# Varying an antibody against a bacteriocin immunity protein

The target is a bacteriocin immunity protein from Companilactobacillus: MGENLKTETFQIIDAMYNQLHNEKRDQQILNILLKAGAALNKNVPPQIVATKTVNGFSLYILTHSNEIFGSKISQEISELTRISRVAGYQWSSTGLGDLRIQFE

The starting antibody Fv, numbered sequentially along its heavy (H:) and light (L:) chains: VH: EVQLVQSGAEVKKPGSSVKVSCKASGYTSNDLVAHWVRQAPGQGLEWIGEIVPLFNAINYNQKFKDRATLTVDKSTSTAYMELSSLRSEDTAVYYCARPDDDDDDIIIMAIWGQGTLVTVSS VL: DIQMTQSPSSVSASVGDRVTITCKASQGIYNRLAWYQQKPGKSPKLLIYAVGNLASGVPSRFSDSGSGTDFTLTISSLQPEDFATYFCQQDKTSPRTFGGGTKVEIK

Here is the predicted structure of the unmutated complex.
């Protein structure tokens, strides 16, 4: 369950990296994807990686308003947004419960 | 604390190939970019290419695209640069370089190897 | 490819002098510029990256400025260990490209 989401998230980031790299985009946007992929390899939850990646792209767009990404990148950002909302990286697939619920 | 240690100097004949190694010590991640740069005697710096192991991506300077091959052995934390069809003008010091794990800019050439002199006799 | 034009090619200076080196990119690179110091027989050493970010252990007498196409490295008070060759380099896009270098020599 969590490995499938991790694999899906990595595949999206990999596709984005190779497309933007081939377009010779600014290294700043490529660095967001490099950090995202490295975080996945360190087992940072895919939902967190997806959130940080989408936020990074949004900030980049705000500071580089004359740069336009194509529809394929927009679709991949939409997929990362969906992943950021998935409740499903919990340790239950390994026998560990979801510890993000706060108790007061 | 991360050091890049390169293989020793080489003397080569024109038309042959050379493979330079660059081993990271004290380094725990193989995901970061590795750059290769050369410097001919008394000359400036020339970027050969970079390898991004995380995404299996390689960028070559177009000048070297047909002769250079960049690889990484993740099990030994070693990067390799192979240059084929050597000419006398390929005589240079060859450097590897990469970012530090702690840098927030993960494409920079923060850590450099000691350099490998490759001499191509005419 | 983005060409980096560095000037001057050399400068003669005394200890304590202010030294300014310029670097011009053939097209806009935002702040994607790095500066390196190289002493004879040694590897280049990163000084500053992404305009304004001093690398670890680099003295505060080194600073840079610029954005877009025009960049400057400043050594505010030259020290004996600063006699070296300095290179700029852009990493906005592949291929990475270097300036031709500026040799700072003892006057």
């Amino acid at each position: 369950m969590g490995e499938n989401l991790k694999t899906e998230t990595f595949q999206i980031i990999d596709a984005m990296y190779n497309q933007l790299h081939n377009e010779k985009r600014d290294q700043q946007i490529l660095n967001i994807l490099l950090k995202a992929g490295a975080a996945l390899n360190k087992n940072v939850p895919p939902q967190i990686v997806a959130t940080k990646t989408v936020n990074g792209f949004s900030l980049y767009i705000l500071t580089h308003s004359n740069e336009i990404f194509g529809s394929k990148i927009s679709q991949e950002i939409s997929e990362l947004t969906r992943i950021s909302r998935v409740a499903g990286y919990q340790w239950s697939s390994t026998g560990l419960g979801d510890l993000r619920i706060q108790f007061e | 604390e991360v050091q890049l240690v390169q293989s020793g100097a080489e003397v080569k004949k024109p038309g042959s190939s050379v493979k330079v190694s660059c081993k990271a010590s004290g380094y725990t991640s193989n995901d970061l970019v590795a750059h290769w740069v050369r410097q001919a005697p008394g000359q400036g710096l020339e970027w050969i290419g970079e390898i991004v192991p995380l995404f299996n991506a390689i960028n070559y300077n177009q000048k070297f695209k047909d002769r250079a091959t960049l690889t990484v052995d993740k099990s030994t934390s070693t990067a390799y640069m192979e240059l084929s069809s050597l000419r006398s003008e390929d005589t240079a010091v060859y450097y590897c370089a990469r970012p530090d794990d702690d840098d927030d800019d993960i494409i920079i050439m923060a850590i450099w190897g000691q350099g490998t002199l490759v001499t191509v006799s005419s | 490819d983005i060409q980096m034009t560095q000037s001057p090619s050399s400068v003669s200076a005394s200890v304590g002098d202010r030294v300014t080196i310029t670097c011009k990119a053939s097209q806009g690179i935002y702040n994607r510029l790095a500066w390196y110091q190289q002493k004879p027989g040694k590897s280049p050493k990163l000084l500053i990256y992404a305009v304004g970010n001093l690398a670890s252990g680099v003295p505060s007498r080194f600073s840079d400025s610029g954005s877009g196409t025009d960049f400057t490295l400043t050594i505010s008070s030259l020290q004996p260990e600063d006699f070296a060759t300095y290179f700029c380099q852009q990493d906005k896009t592949s291929p990475r490209t270097f300036g031709g270098g500026t040799k700072v020599e003892i006057k």

Every structure here, and every gain, loss or tie, is a computational estimate rather than a measurement.

## Trial 1

What happens with H:Leu54→Asn and H:Ile107→Gln? In the starting design, our first template, H:Leu54 in CDR-H2 rests against target Phe10, Leu34 and Gly37, while H:Ile107 in CDR-H3 meets target Gln27.

Result: The pair is predicted to be strongly deleterious, and the antibody cannot be placed reliably on the target. Both mutations trade hydrocarbon for a polar amide, which probably costs nonpolar packing.

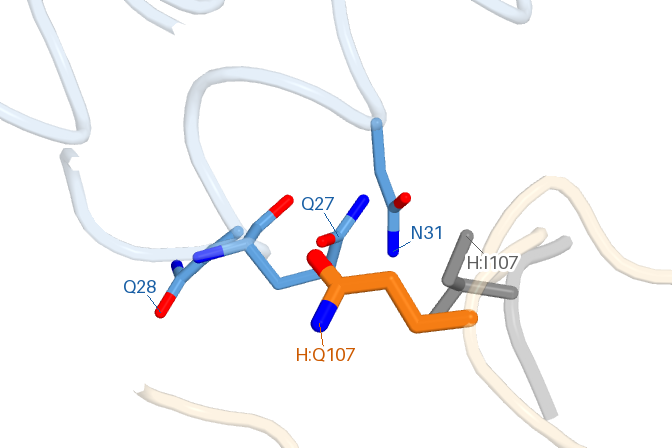
H:Ile107→Gln overlaid near target Gln27, Gln28 and Asn31, with the old side chain gray, the new one orange and target residues blue. Each close-up shows one of several predicted models, with close polar atoms joined by dashes; some don't hold up in repeat predictions, and the text doesn't count them.

## Trial 2

How do H:Phe55→Lys and H:Asp104→Tyr fare? The CDR-H2 phenylalanine nestles among target helix residues Phe10, Ile13, Asp14, Tyr17, Leu33 and Leu34. The CDR-H3 aspartate has a backbone hydrogen bond with target Lys35.

Result: The variant scores far below the template and yields no dependable complex. Putting a charge in a largely hydrophobic pocket is a likely cause, though the tyrosine may contribute.

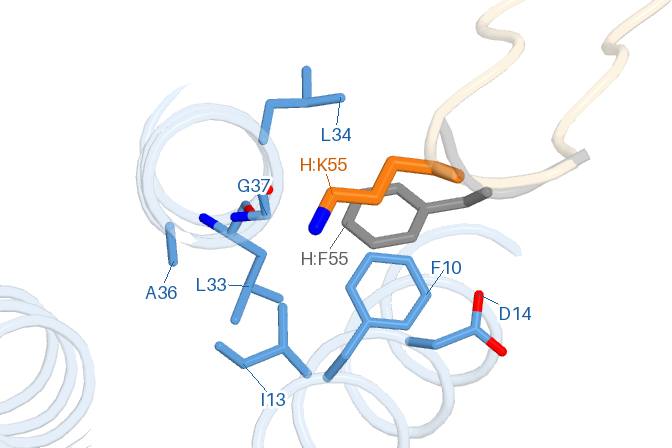
H:Phe55→Lys overlaid among target Phe10, Ile13, Asp14, Leu33, Leu34, Ala36 and Gly37.

## Trial 3

What about H:Ile58→Phe with L:Arg32→Glu? H:Ile58 in CDR-H2 has no consistent target contact, and L:Arg32 in CDR-L1 only grazes target Asp26 and Asn31.

Result: The combination is predicted to be beneficial and becomes the template. H:Phe58 brushes target His21, while L:Glu32 sits near the similarly negative target Asp26. These contacts do not explain the gain, since like charges ordinarily repel.

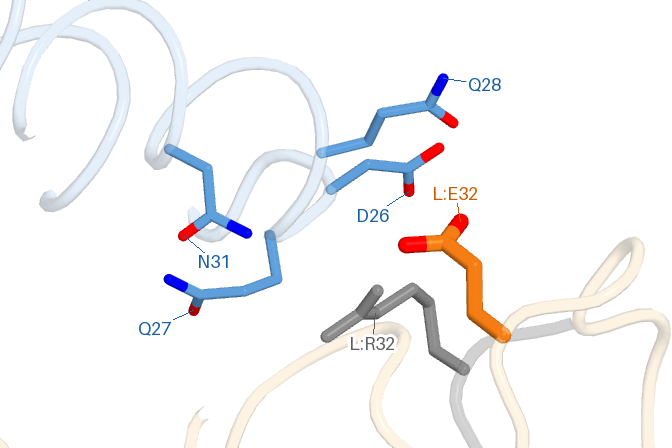
L:Arg32→Glu beside target Asp26, Gln27, Gln28 and Asn31.

## Trial 4

What follows from H:Phe55→Met and L:Tyr30→Arg? The phenylalanine occupies its helical pocket, and the CDR-L1 tyrosine leans on target His64.

Result: This pair lands far below the template, with no trustworthy binding geometry. Methionine is hydrophobic but flexible, and may be a poor substitute for a flat ring. The loss of the tyrosine could matter too.

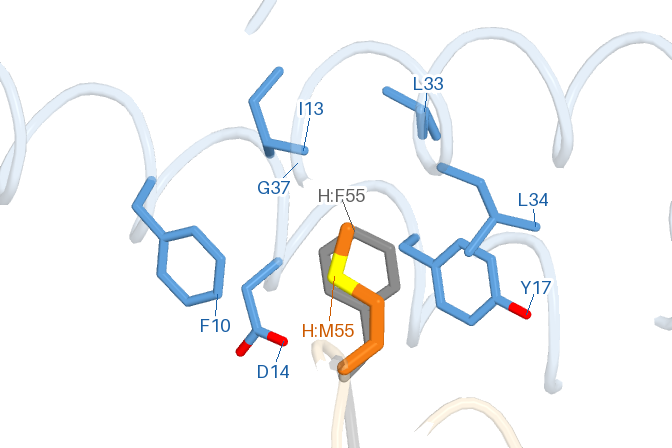
H:Phe55→Met with target Phe10, Ile13, Asp14, Tyr17, Leu33, Leu34 and Gly37.

## Trial 5

Where do H:Val52→Ile and L:Glu32→Ala lead? H:Val52 in CDR-H2 lies against target Tyr17, and L:Glu32 neighbors target Asp26.

Result: The change is predicted to be neutral, so the template stays. H:Ile52 keeps the tyrosine contact, suggesting room for an extra carbon, and L:Ala32 has no steady partner. Target Lys35 loses H:Ile106 but gains packing from H:Ile107 and a salt bridge to H:Asp105, perhaps an even trade.

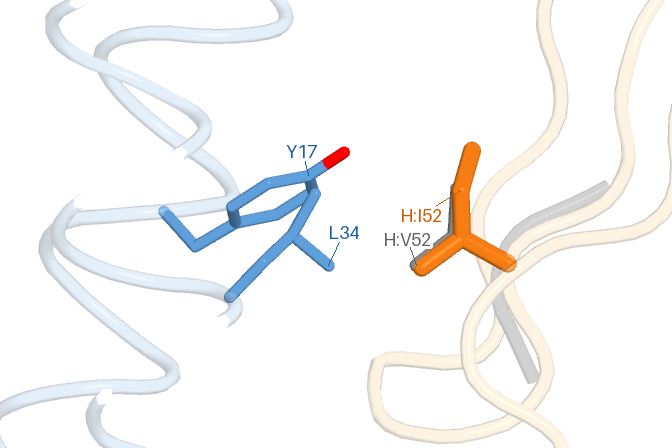
H:Val52→Ile beside target Tyr17 and Leu34.

## Trial 6

How does the design respond to H:Phe58→Leu and L:Glu32→Asn? The phenylalanine just reaches target His21, and the glutamate lies close to target Asp26.

Result: It scores level with the template, which is retained. H:Leu58 still skims the histidine, and L:Asn32 hydrogen-bonds to the aspartate. That looks more comfortable than two adjacent acids, yet the pair brings no net gain.

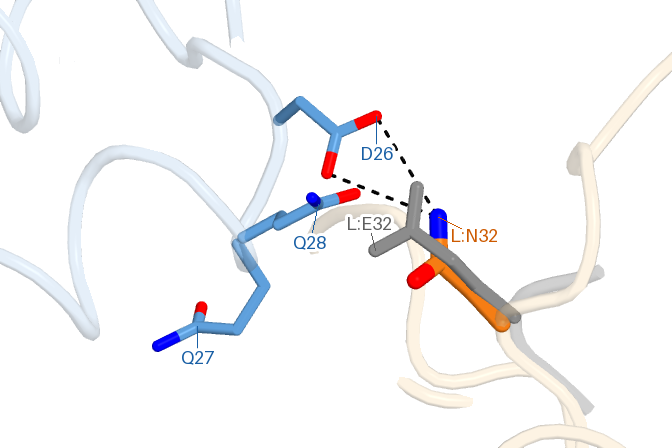
L:Glu32→Asn near target Asp26, Gln27 and Gln28.

## Trial 7

What do H:Val33→Pro and H:Leu54→Phe do? H:Val33 in CDR-H1 contacts target Leu34, while H:Leu54 covers target Phe10 and Gly37.

Result: They are predicted to be deleterious together. Both positions keep their partners, and H:Phe54 also reaches target Asn41, so lost contacts are no explanation. Proline may constrain the loop awkwardly, or the larger ring may crowd the site.

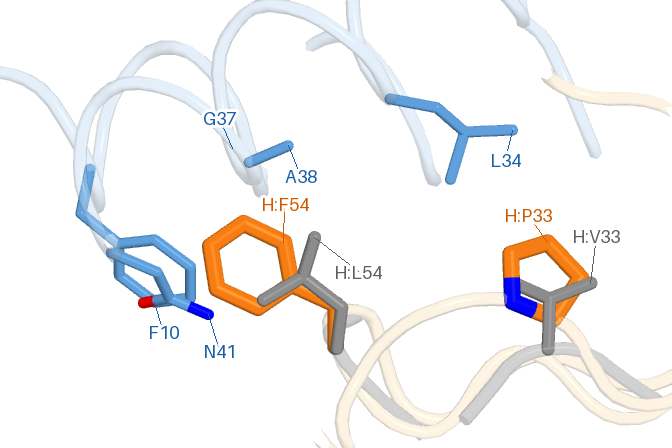
H:Leu54→Phe and H:Val33→Pro with target Phe10, Leu34, Gly37, Ala38 and Asn41.

## Trial 8

What comes of the adjacent CDR-H2 mutations H:Ala57→His and H:Phe58→Gln? The alanine sits against target Tyr17 and His21, and the phenylalanine lightly touches that same histidine.

Result: The variant scores below the template. H:His57 keeps target Tyr17 and adds packing and a hydrogen bond with target Asn18, but neither mutated residue holds target His21. A small side chain may fit H:57 better.

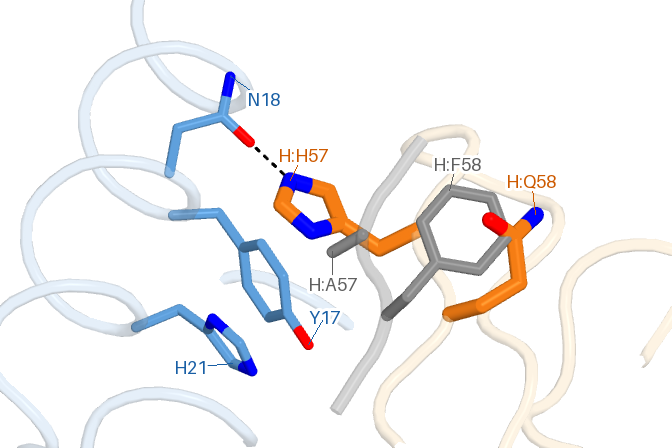
H:Ala57→His and H:Phe58→Gln beside target Tyr17, Asn18 and His21.

## Trial 9

How about H:Phe55→Trp plus H:Asn59→Asp? The ring sits in the pocket that includes target Leu33 and Leu34. H:Asn59, also in CDR-H2, makes glancing contact with target His21 and Lys24.

Result: The predicted effect is strongly deleterious. H:Trp55 loses both leucines and picks up target Gly37, suggesting that the bigger ring seats differently. A salt bridge from H:Asp59 to target Lys24 and new packing of H:Leu32 against target Leu34 do not compensate.

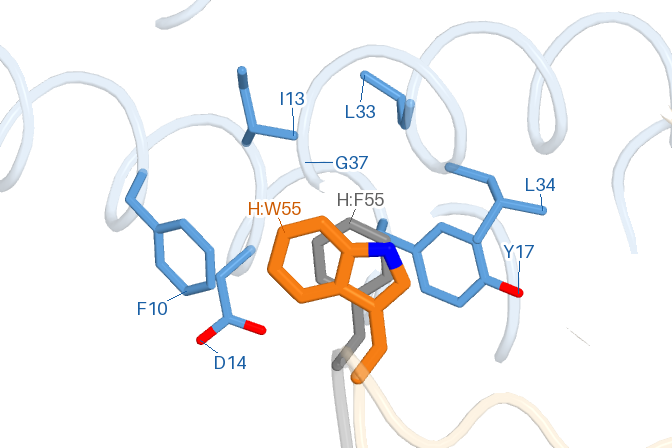
H:Phe55→Trp among target Phe10, Ile13, Asp14, Tyr17, Leu33, Leu34 and Gly37.

## Trial 10

What is the effect of H:Phe58→Tyr and H:Asp103→Pro? The former residue grazes target His21, while the latter, in CDR-H3, has no lasting target contact.

Result: The pair is predicted to be neutral and is not kept. Target His21 gains a backbone hydrogen bond with H:Tyr58 and a hydrogen bond with H:Asn59, while H:Pro103 remains unengaged. Extra hydrogen bonds may bring little when they merely replace bonds to water.

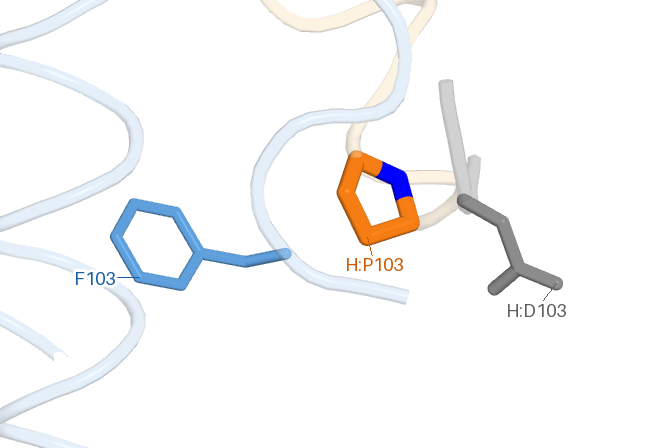
An overlay of H:Asp103→Pro, with the target's own Phe103 drawn.

## Trial 11

How do H:Ala57→Lys and L:Glu32→Arg compare with the template? The alanine touches target Tyr17 and His21, and the glutamate is near target Asp26.

Result: They score below it. H:Lys57 keeps only the tyrosine, and L:Arg32 lies against target Gln27 without forming a salt bridge to the aspartate. H:Ile106 loses target Lys35, although other residues gain contacts with target Ala38, His21 and Asp26. Bulk at H:57 or the return of arginine at L:32 could be responsible.

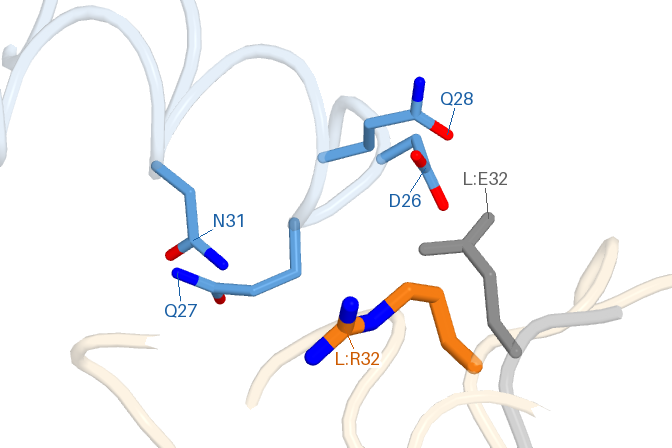
L:Glu32→Arg with target Asp26, Gln27, Gln28 and Asn31.

## Trial 12

What happens with two threonines, H:Glu50→Thr and H:Ile106→Thr? H:Glu50 in CDR-H2 has no regular target partner, whereas H:Ile106 in CDR-H3 presses against target Leu34 and Lys35.

Result: The design falls far below the template, and its placement on the target is uncertain. Threonine is branched like isoleucine but smaller and polar, so it may cover this surface poorly. The glutamate may also have an indirect role.

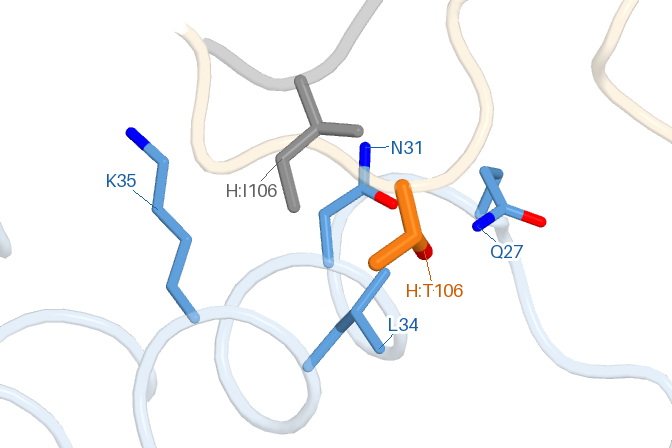
H:Ile106→Thr overlaid near target Gln27, Asn31, Leu34 and Lys35.

## Trial 13

Where do H:Asp104→Lys and L:Arg96→Phe take the design? H:Asp104 shares a backbone hydrogen bond with target Lys35. L:Arg96 in CDR-L3 both lies against target Gln27 and hydrogen-bonds to it.

Result: This variant scores above the template and replaces it. H:Lys104 preserves the backbone bond despite the charge reversal. L:Phe96 keeps the packing without the hydrogen bond, and H:Ile106 loses target Lys35. A nonpolar ring may be easier to bury than arginine, but either mutation could supply the gain.

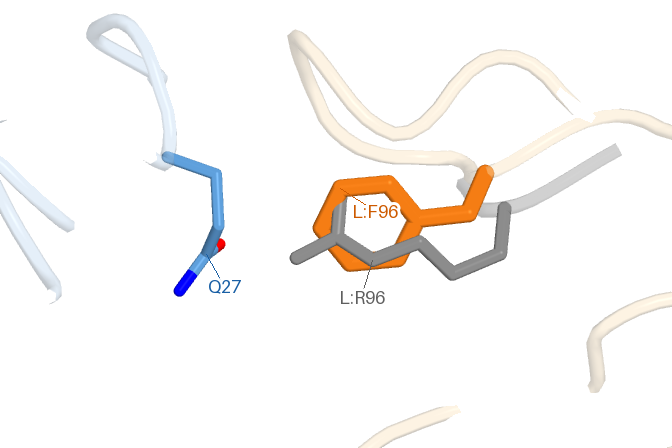
L:Arg96→Phe beside target Gln27.

## Trial 14

What about H:Glu50→Ala and H:Phe55→Tyr? In this template, H:Glu50 hydrogen-bonds to target His21, and H:Phe55 fills its usual pocket while making a backbone hydrogen bond with target Asn18.

Result: The mutations are predicted to be deleterious, and the antibody docks differently. H:Ala50 now meets target Leu62, and H:Tyr55 meets target Leu59 and Gln102. The original pocket may not accommodate a hydroxyl, or the glutamate's bond may help orient the loop.

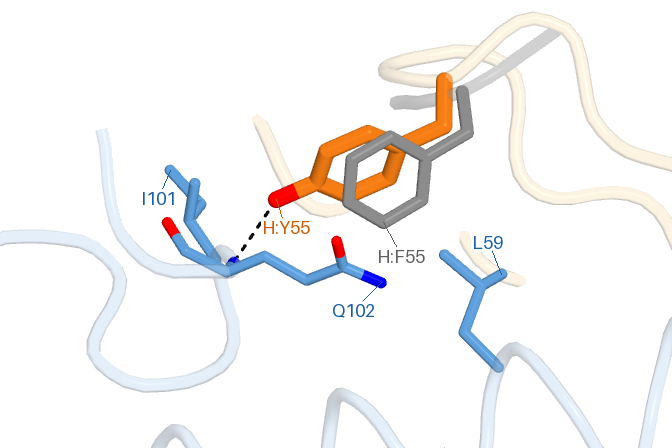
An overlay of H:Phe55→Tyr with target Leu59, Ile101 and Gln102.

## Trial 15

How do H:Val52→Met and L:Phe96→Asn play out? The valine rests on target Tyr17, and the phenylalanine on target Gln27.

Result: The pair scores far below the template, in an altered binding mode. H:Met52 contacts target Ser74 and Ser78, while L:Asn96 just reaches target Arg82. A longer side chain at one position and a smaller, polar one at the other plausibly spoil the original fit.

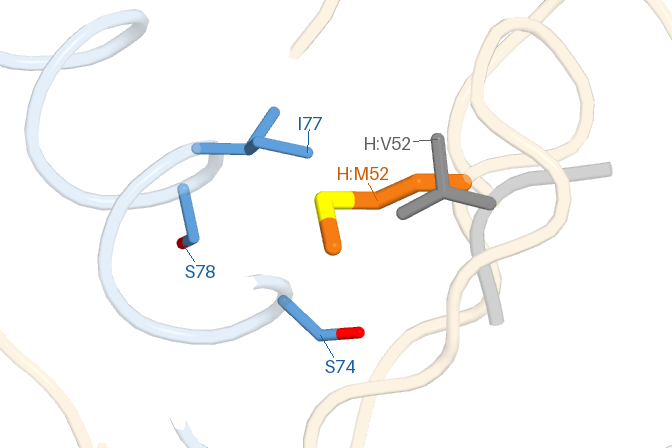
An overlay of H:Val52→Met with target Ser74, Ile77 and Ser78.

## Trial 16

What follows from H:Ile106→Thr with L:Lys92→Ser? H:Ile106 currently touches target Asn31. L:Lys92 in CDR-L3 lies along target Asp26 and forms a backbone-to-backbone hydrogen bond with target Gln27.

Result: A strongly deleterious effect is predicted, and no reliable arrangement emerges. Both variants with H:Thr106 fare badly, which casts suspicion on it without isolating it. Serine could keep the backbone bond but lacks lysine's reach and charge.

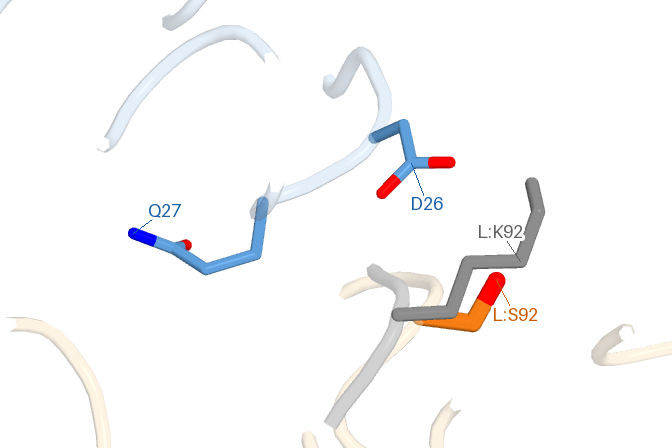
L:Lys92→Ser overlaid beside target Asp26 and Gln27.

## Trial 17

What do L:Ser94→Thr and L:Phe96→Tyr do in CDR-L3? The serine brushes target Lys24, and the phenylalanine sits against target Gln27.

Result: They score far below the template. Both contacts persist, and L:Tyr96 adds a hydrogen bond to the glutamine, so the contacts do not account for the drop. The added methyl or hydroxyl might disturb the antibody's own packing.

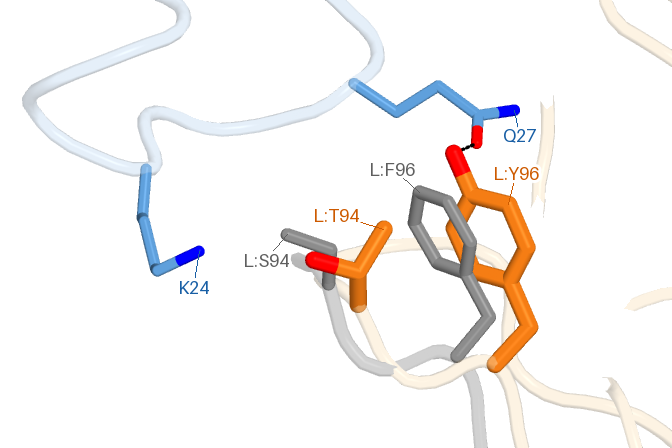
L:Phe96→Tyr and L:Ser94→Thr near target Lys24 and Gln27.

## Trial 18

How do H:Ala34→Val and L:Glu32→Gln fare? H:Ala34 in CDR-H1 makes no sustained target contact, and L:Glu32 remains close to target Asp26.

Result: The pair is predicted to be beneficial and is carried forward. Target Asp26 gains a hydrogen bond from L:Gln32 and a salt bridge with L:Lys92, while H:Ile106 regains target Leu34 and Lys35. Relieving repulsion may help, but variants with alanine or asparagine at L:32 are neutral on an earlier template. Glutamine's reach, an indirect effect of the valine or the changed template may therefore matter.

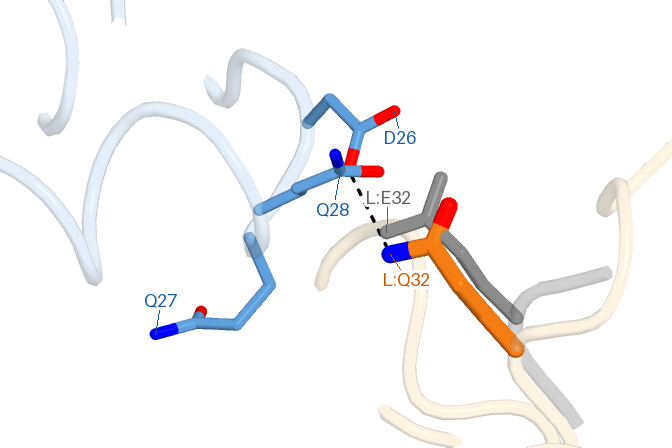
L:Glu32→Gln beside target Asp26, Gln27 and Gln28.

## The resulting design

The best design comes from trial 18 and scores far above the start, with a confidently predicted interface. Its net mutations are H:Ala34→Val, H:Ile58→Phe, H:Asp104→Lys, L:Arg32→Gln and L:Arg96→Phe.

Its sequence is: VH: EVQLVQSGAEVKKPGSSVKVSCKASGYTSNDLVVHWVRQAPGQGLEWIGEIVPLFNAFNYNQKFKDRATLTVDKSTSTAYMELSSLRSEDTAVYYCARPDDDDKDIIIMAIWGQGTLVTVSS VL: DIQMTQSPSSVSASVGDRVTITCKASQGIYNQLAWYQQKPGKSPKLLIYAVGNLASGVPSRFSDSGSGTDFTLTISSLQPEDFATYFCQQDKTSPFTFGGGTKVEIK

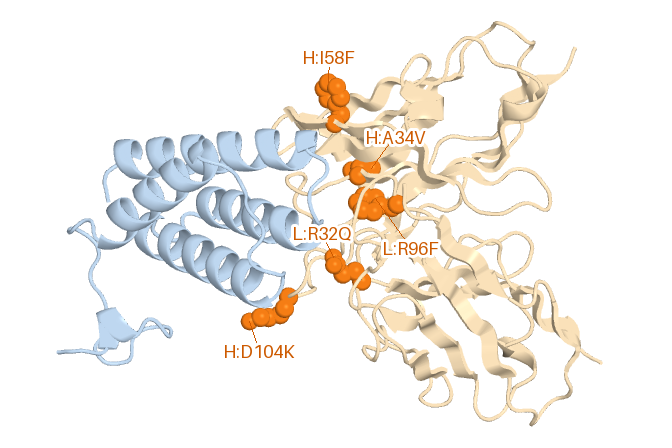
The whole final complex, with the target pale blue, the antibody pale orange and side chains that differ from the start as orange spheres.

## What this target wants

Because the mutations come in pairs, preferences at single positions are inferences. The predictions favor a hydrophobic CDR-H2 against the target's helices, centered on H:Phe55 in the pocket lined by target Phe10, Ile13, Tyr17, Leu33 and Leu34. Around it they favor leucine at H:54, valine or isoleucine at H:52 and a small alanine at H:57. In CDR-H3, nonpolar H:Ile106 covers target Asn31, Leu34 and Lys35. H:Asp31, H:Glu50 and H:Asn59 add hydrogen bonds to target Asn41, His21 and Lys24, respectively.

For the light chain, the predictions favor neutral L:Gln32 and positive L:Lys92 beside target Asp26, with the rings of L:Phe96 and L:Tyr30 against target Gln27 and His64.

They disfavor replacing H:Phe55, even with another aromatic, as well as polar substitutes at H:54 or H:106, long side chains at H:57, arginine at L:32, and asparagine or tyrosine at L:96. Preserving close nonpolar packing is a better guide to predicted binding here than adding a hydrogen bond or salt bridge.